Fitting a nanobody to the SIS domain of a yeast aminotransferase

How can one binder cover a greasy helical face, satisfy the backbone of an exposed strand and accommodate an acidic loop? This site posed all three problems together. It lay on the SIS domain of a putative glutamine--fructose-6-phosphate aminotransferase from Saccharomyces cerevisiae, and the binder was a nanobody of 116 residues.

Target sequence: WLTELRRAKRIIMIASKASFHSCLAARPIFEELMEVPVNVELALDFVDRNCCIFRNDVCIFVSRSGETTDTINALNYCIKKEAVTIGVVNCSGSSISRFTHCGVHTNTGPEKGIATTKSYTSQYIALVMIALWMSEDLVS

Starting nanobody: EVQLVESGGGLVQPGRSLTLSCAASGFIFRILVGGWYRQAPGKQRELVAAIGRRRTLYADSVKGRFTISRDNAKNSIYLQMNSLRPEDTALYYCAAIDGDTFTLYWGQGTQVTVSS

This is the structural model for those sequences.
């Protein structure tokens, strides 16, 4: 799966609610580092549009719980289209963590006050680190 | 369990330098990607610098002044901070993705205060 990640021709980030905003914030850096098109999609809209998925697409699913229904539906769609899938979730035992080809656990713990703010920052940071990791292998 | 431990923070005058260190405490930990992040009071945590195997990334506000580096033998990440400004005052966090578990770990932070 590392080989397929390194050969990505397009990145599609898929999320709902606050996680969608984390993807929007990370998109410019992801584009800069990967030098490929980066799309950010709301999970429900993505499935409803029946979007074309190509062989060298990499789909990144961002969800704090890893159990967001719309995001799971989008994940199943991308798997049926044989795209390579990455999960960015807080919970290691979650559906998204188990069913994606690979992923990163943000490990942010149960801090739930203004939960969207903390999840947003941790998701953004994880996405930037993933982009740096994926892009370095393309250069080398 | 793996823990990241930051050190090197402190109170310094504007224009001075500090070096932050971040070491993994625990058994085998292979840094895939590492980074430094900071949070000033009342603000969100922001990226300062990140480092992969060869590639580095810096926030615009620190380019040319800060240098991130890593020492794989010591499982450590460093941040050299030169020409410090009062706006660099923040709690600085180390973060790293472990290459074996693909889990993001955070340190507890080290305070850097730049004041005359």
């Amino acid at each position: 799966w590392l080989t397929e990640l390194r050969r990505a021709k397009r990145i599609i980030m898929i999320a709902s609610k606050a996680s969608f905003h984390s993807c929007l914030a990370a998109r410019p850096i992801f584009e800069e580092l990967m030098e490929v098109p980066v799309n950010v999609e709301l999970a429900l809209d993505f499935v409803d549009r029946n979007c074309c998925i190509f062989r060298n697409d990499v789909c990144i699913f961002v969800s704090r719980s890893g159990e967001t229904t719309d995001t799971i539906n989008a994940l199943n769609y991308c798997i049926k289209k044989e795209a390579v899938t990455i999960g960015v979730v807080n919970c290691s035992g979650s559906s998204i963590s188990r069913f994606t080809h690979c992923g990163v656990h943000t490990n942010t713990g149960p801090e739930k006050g203004i939960a969207t703010t903390k999840s947003y920052t941790s998701q953004y940071i994880a996405l930037v680190m993933i982009a740096l990791w994926m892009s370095e292998d393309l250069v080398s | 369990e793996v823990q990241l431990v930051e050190s090197g923070g402190g109170l310094v005058q504007p224009g001075r330098s500090l070096t932050l260190s971040c070491a993994a405490s625990g058994f085998i930990f292979r840094i895939l990607v590492g980074g430094w992040y900071r949070q000033a009071p009342g603000k969100q945590r922001e990226l300062v610098a990140a480092i992969g195997r060869r590639r580095t990334l810096y926030a615009d506000s620190v380019k040319g002044r800060f240098t991130i580096s890593r020492d794989n033998a010591k499982n450590s990440i460093y941040l050299q901070m030169n020409s410090l400004r009062p706006e660099d005052t923040a709690l600085y966090y180390c973060a790293a993705i472990d290459g074996d578990t693909f889990t993001l770990y955070w340190g507890q932070g080290t305070q850097v205060t730049v004041s005359s």

All structures and mutational effects were computed, and none was measured in an experiment. Each mutant was built on and compared with the baseline, meaning the best design up to that point. Numbering runs sequentially along each chain and follows no antibody scheme. Residues belong to the nanobody unless labelled as the target's.

1. G34M added a side chain to a CDR1 glycine that only grazed target M129. Predicted binding was essentially unchanged, and the starting design remained the baseline. The methionine also made only glancing contact, so its extra bulk apparently found little to cover.

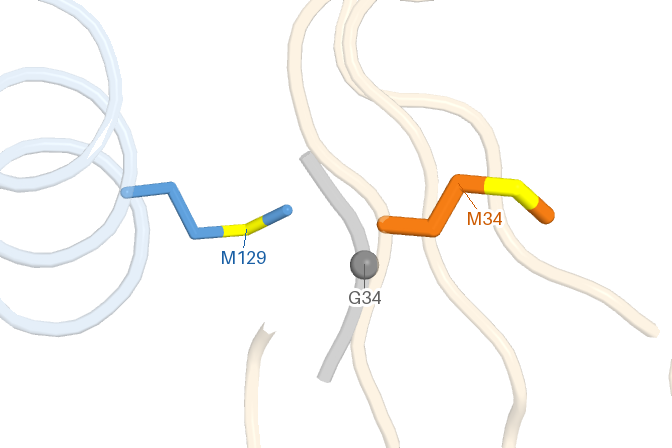
G34M beside target M129, with the old residue in gray, the new one in orange and the target in blue. Only one of the repeated predictions is pictured each time, with dashes for its possible hydrogen bonds; the text follows the consensus of the predictions, so the two can differ.

2. L32M changed a CDR1 leucine that rested on target W133. The mutant scored level with the baseline and was not kept. Methionine lay against the same ring, suggesting that either nonpolar side chain could serve there.

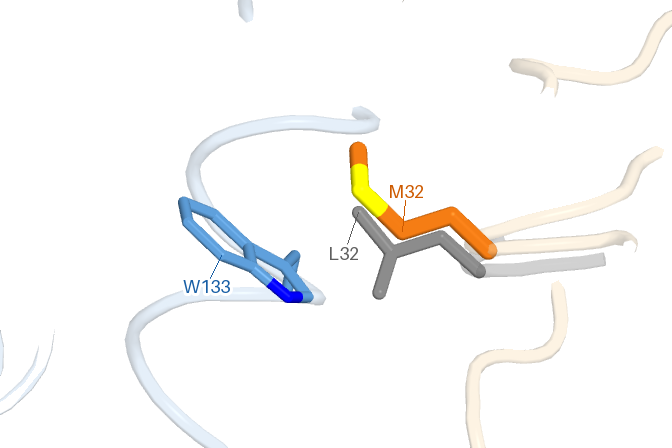
L32M next to target W133.

3. G52R/R55Y/Y105H altered CDR2 and CDR3. G52 had brushed target L132 and E136, and Y105 target N107. R55 had lain against target L33 and L132, with hydrogen bonds to target S135, the target L33 backbone and, through its own backbone, target E136. Predicted binding was weaker. R52 formed a salt bridge with target E136 but approached the positive target R6, Y55 shifted to target E136, D137 and S140, and H105 stayed peripheral. Charge repulsion or the rearranged CDR2 hydrogen bonds may have been responsible.

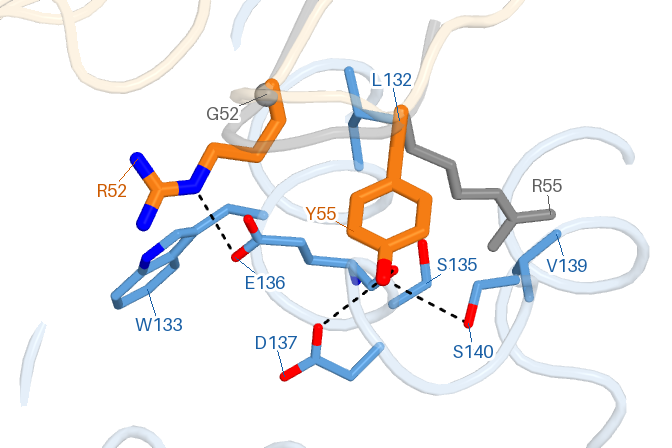
R55Y and G52R among target L132, W133, S135, E136, D137 and S140.

4. G52I replaced the same glycine, at the fringe of target L132 and E136. The modelled interaction held steady, and the baseline stood. Isoleucine pressed against both residues and target W133, while R54 and R55 lost their backbone hydrogen bonds to target E136. Gains and losses plausibly cancelled.

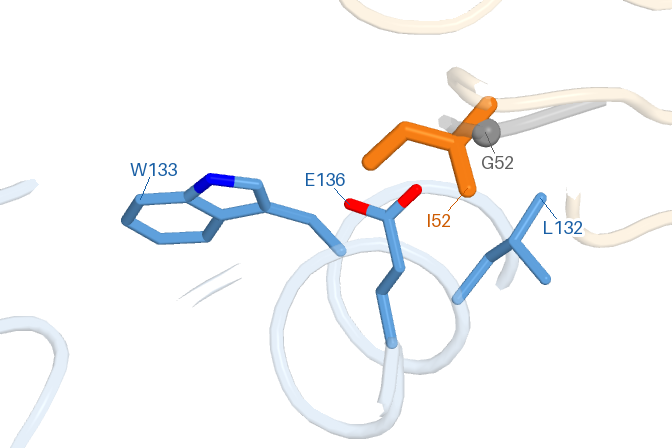
G52I with target L132, W133 and E136.

5. G52K/R53D/R55S changed that glycine, the hydrogen-bonding R55, and R53, which had a salt bridge to target D137 and a backbone hydrogen bond to target E136. The mutant came out even in the prediction and was set aside. K52 touched target L132 near target R6, D53 had no lasting contact, and S55 met target D137. New framework contacts, from Y37 to target Y124 and V128 and from L47 to target I29, may have compensated for the missing arginines.

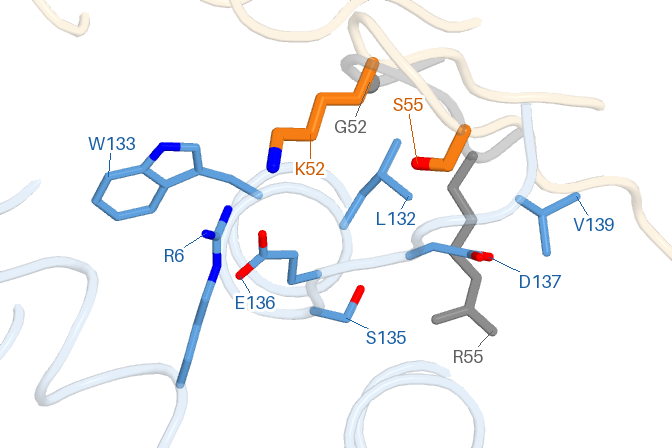
R55S and G52K near target R6, L132, S135, E136 and D137.

6. R55I removed only the arginine that reached target L33, L132 and S135. It was predicted to weaken binding. Isoleucine still touched target L132 and kept the backbone bond to target E136, but its hydrocarbon side chain could not hydrogen-bond to target L33 or S135. Those bonds probably mattered unless other changes made up for them.

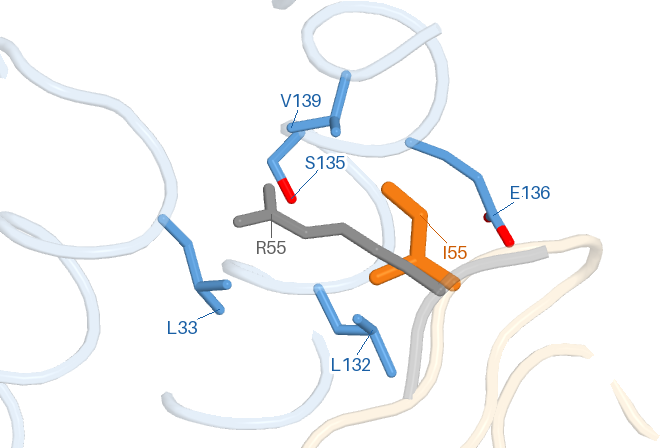
R55I with target L33, L132, S135 and E136.

7. R53K/R55T/L104H changed the same two arginines and a CDR3 leucine, which touched target T106, A126 and M129 while pairing its backbone with target H105. The mutant scored below the baseline. K53 and T55 both contacted target E136, but the links to target D137, L33 and S135 were gone. H104 retained the pairing and lost target T106 and M129. Losing R55 was a plausible cause, although the other mutations could have contributed.

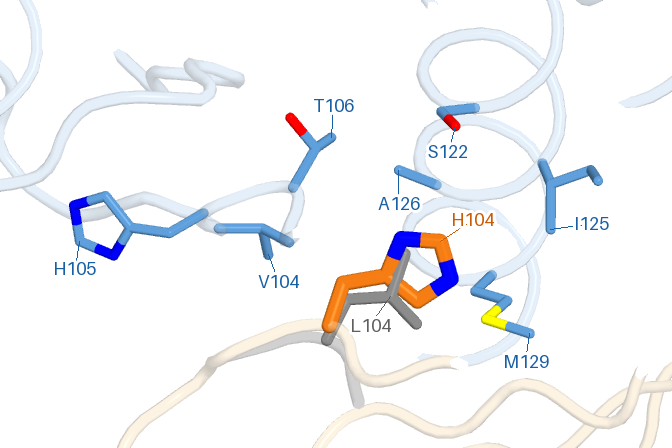
L104H amid target H105, T106, A126 and M129.

8. R53T replaced the arginine that formed the salt bridge with target D137. Predicted binding hardly moved, and R53 stayed. Threonine hydrogen-bonded to target E136 while neighbouring R54 took over the salt bridge, which likely made the loss easy to absorb.

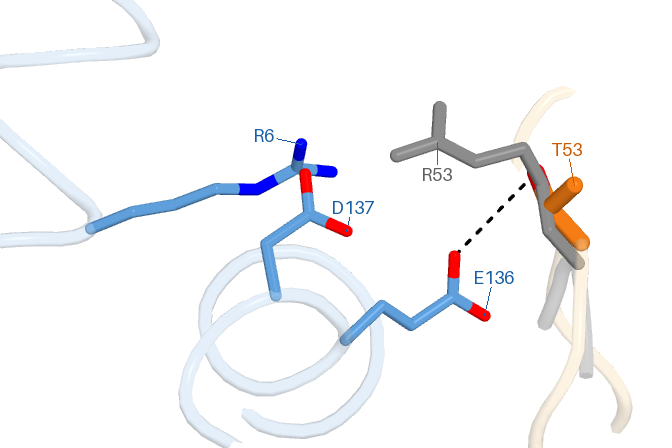
R53T near target R6, E136 and D137.

9. L104S put a small polar residue in place of the leucine lying against target T106, A126 and M129. The mutant scored about the same as the baseline and was not adopted. Serine lost the helix contacts but preserved the backbone pairing with target H105 and added hydrogen bonds to target H105 and N107. These polar contacts seemed able to offset the lost packing.

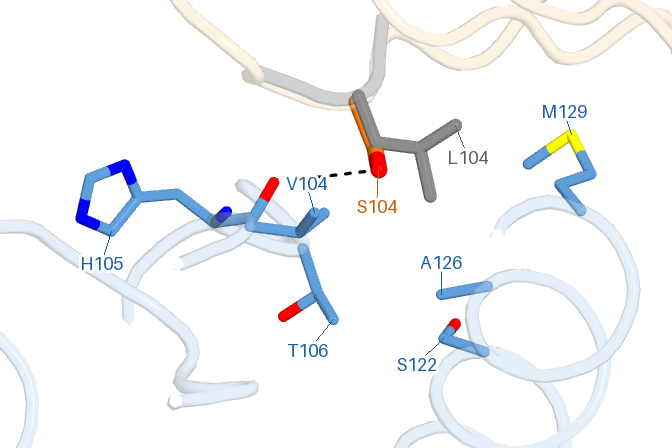
L104S beside target H105, T106, A126 and M129.

10. R54N/R55I/L104N changed R54, whose backbone bonded to target E136, along with R55 at target L33 and S135 and L104 between the target's strand and helix. The modelled interaction got weaker. Both asparagines kept their backbone bonds, but N104 left the helix and I55 lacked the arginine's hydrogen bonds. Since R55I had scored lower alone, it may have been enough to explain this result.

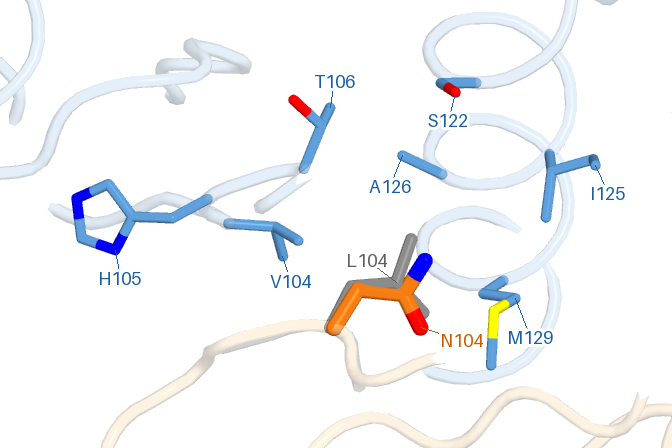
L104N with target H105, T106, A126 and M129.

11. F102M exchanged a CDR3 phenylalanine that leaned on target W133 and paired its backbone with target H105. Predicted binding was stronger, and this mutant became the baseline. Methionine kept the pairing and settled against target V104, while L104 gained contacts with target S122 and I125. A flexible chain may have let CDR3 seat more comfortably than the rigid ring had.

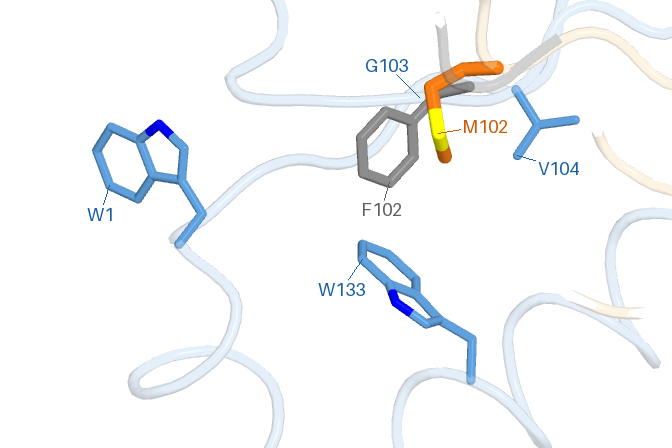
F102M among target W1, G103, V104 and W133.

12. I97F introduced a ring where a CDR3 isoleucine touched target V104 and M129. The mutant came out ahead in the prediction, so F97 joined M102 in the baseline. Phenylalanine spanned target V104 and W133, while M102 now reached target W133 and A95 met target M129. The larger aromatic group probably filled the nonpolar space between strand and helix more completely.

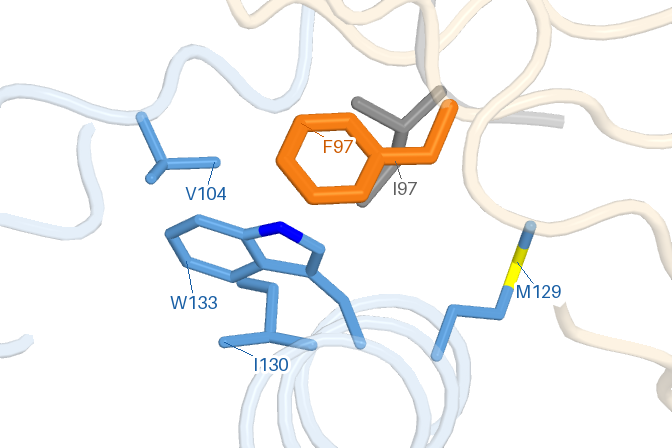
I97F facing target V104, M129, I130 and W133.

13. I51D/R55H/F97W changed an isoleucine that skimmed target L132, the arginine bonded to target L33 and S135, and the ring between target V104 and W133. Predicted binding was far weaker. Tryptophan additionally reached target M129 and I130, but H55 only rested on target L33, D51 stayed marginal, and CDR2 lost backbone bonds to target E136. Missing hydrogen bonds, a charge at a normally buried position or crowding by tryptophan could each have contributed.

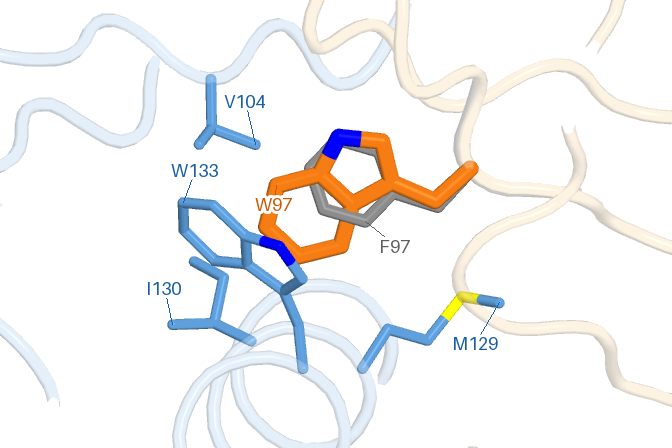
F97W against target V104, M129, I130 and W133.

14. L57I/T101V/T103I altered a CDR2 leucine lying on target I29, L33 and L132, together with T101, barely within reach of target H105, and T103, against target H105 and N107. The mutant came out behind in the prediction. I57 lost target I29, I103 lost target H105, and V101 remained peripheral. R55 also gave up its bond to target S135, so the cost may have been spread over several positions.

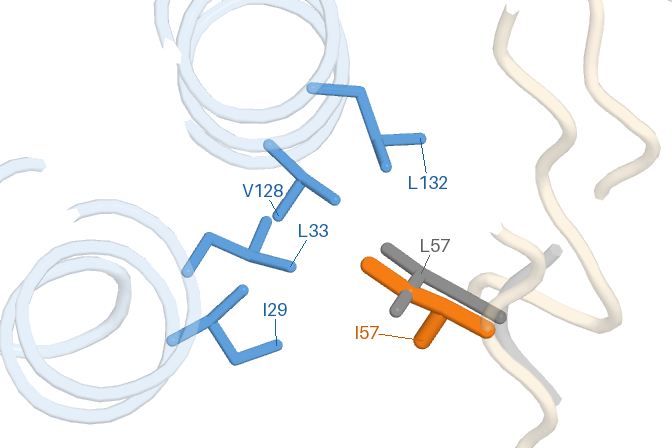
L57I with target I29, L33, V128 and L132.

15. T103N replaced just the threonine touching target H105 and N107. Predicted binding was similar, leaving the baseline in place. Asparagine hydrogen-bonded to target H105, but L104 lost target M129 and W106 lost target A126. A new hydrogen bond competes with water and may have brought little net benefit.

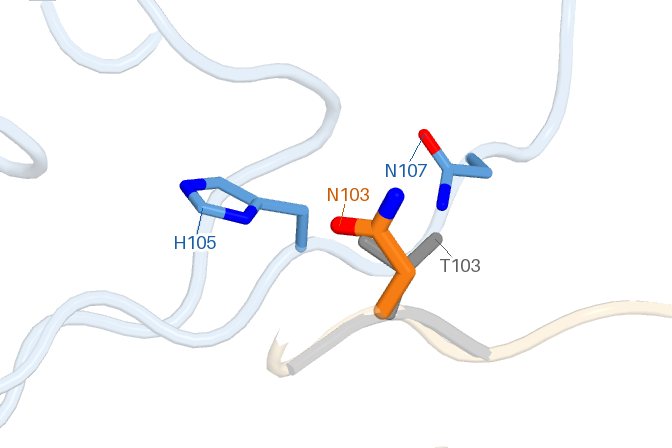
T103N alongside target H105 and N107.

16. V33A/L57V/T103I changed a CDR1 valine on target M129, L132 and W133, the leucine on target I29, L33 and L132, and the threonine on target H105 and N107. The mutant scored slightly above the baseline, and all three mutations were carried forward. A33 released target W133, V57 released target L132, and I103 kept both partners. Elsewhere, L47 gained target Y124, R55 packed against target L33 again, and F97 reached target M129. Smaller side chains perhaps let their neighbours settle closer, but no single mutation could be credited.

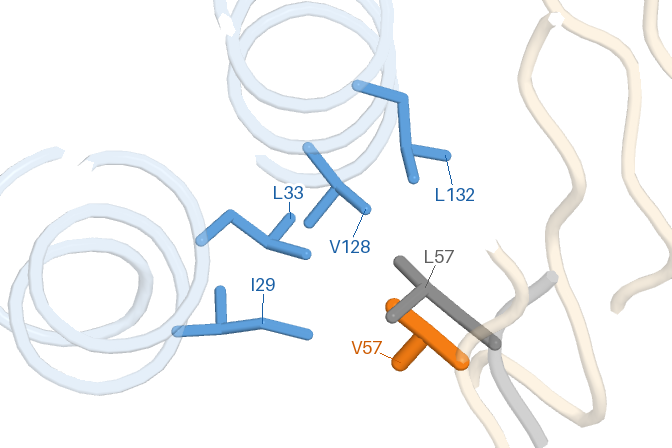
L57V beside target I29, L33, V128 and L132.

17. L32I/G35L/M102V changed two residues resting on target W133 and a glycine that scarcely met target M129. Together they were predicted to weaken binding. I32 kept its contact, L35 reached target I125, V128 and M129, and V102 moved to target C102 and V104 with its backbone pairing intact. L47, however, lost target Y124 and V128. Bulk at position 35 may have displaced the framework, though its effect was not isolated.

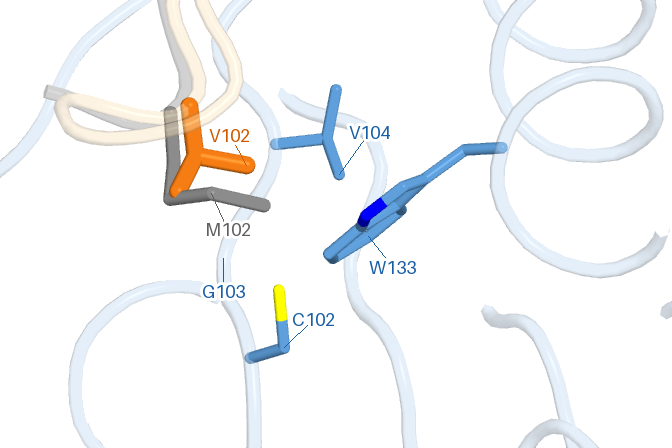
M102V near target C102, G103, V104 and W133.

18. G52N placed an amide where glycine lightly touched target L132. The modelled interaction got weaker, and glycine was retained. Asparagine contacted target L132 and E136 and hydrogen-bonded to the former's backbone, while R53 lost its salt bridge to target D137 and L47 lost target Y124. Isoleucine here and loss of the R53 bridge had both been tolerated on an earlier baseline, so the contacts did not clearly explain the decline.

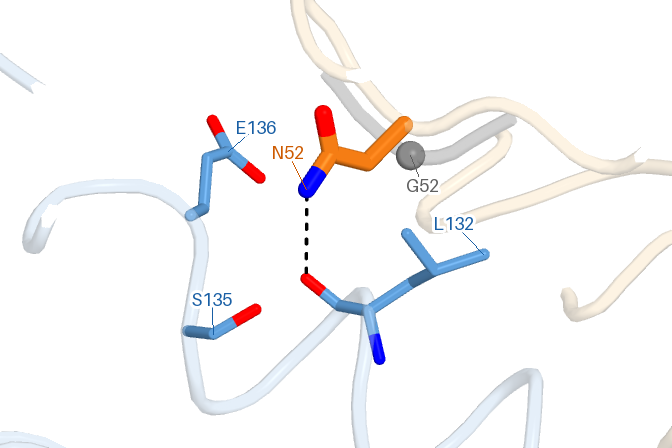
G52N with target L132, S135 and E136.

The best design was mutant 16, carrying V33A/L57V/I97F/F102M/T103I. Its predicted binding was far stronger than that of the start, and its interface was modelled with confidence.

Final nanobody: EVQLVESGGGLVQPGRSLTLSCAASGFIFRILAGGWYRQAPGKQRELVAAIGRRRTVYADSVKGRFTISRDNAKNSIYLQMNSLRPEDTALYYCAAFDGDTMILYWGQGTQVTVSS

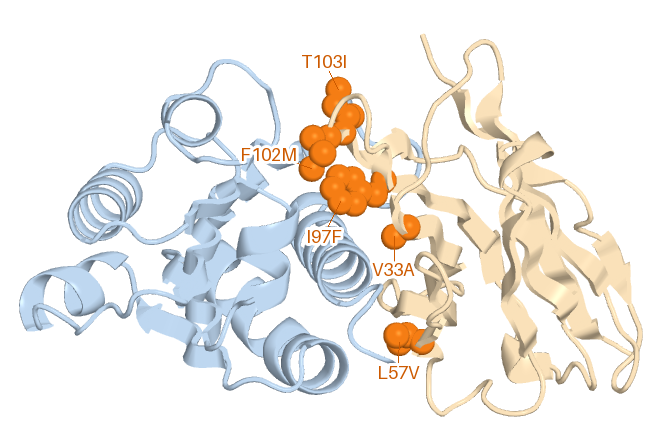
The final complex, with the target in pale blue, the nanobody in pale orange and side chains that differ from the start as orange spheres.

Overall, the predictions favored a CDR3 that paired with the target's strand while covering the adjacent helix. The backbones at positions 102 and 104 bonded to target H105, and the clearest gains came from flexible methionine at 102 and aromatic phenylalanine at 97, beside target V104 and W133. Leucine at 104 added packing, though serine was tolerated. Framework residues Y37, L47 and W106 covered the helix around target I125, and leucine or methionine at 32 suited target W133. Small nonpolar residues at 33 and 57 with isoleucine at 103 were slightly favored as a set.

At the polar edge, the predictions favored keeping arginine at 55 to donate hydrogen bonds to target S135 and the target L33 backbone. All but one of the mutants lacking it scored lower, whereas arginine at 53 was replaceable. They gave no reason to enlarge the glycines at 34, 35 or 52, and they argued against asparagine at 52 and especially the combination I51D/R55H/F97W. Extra contacts alone were a poor guide to predicted binding, because a gain at one position often came with a loss at another.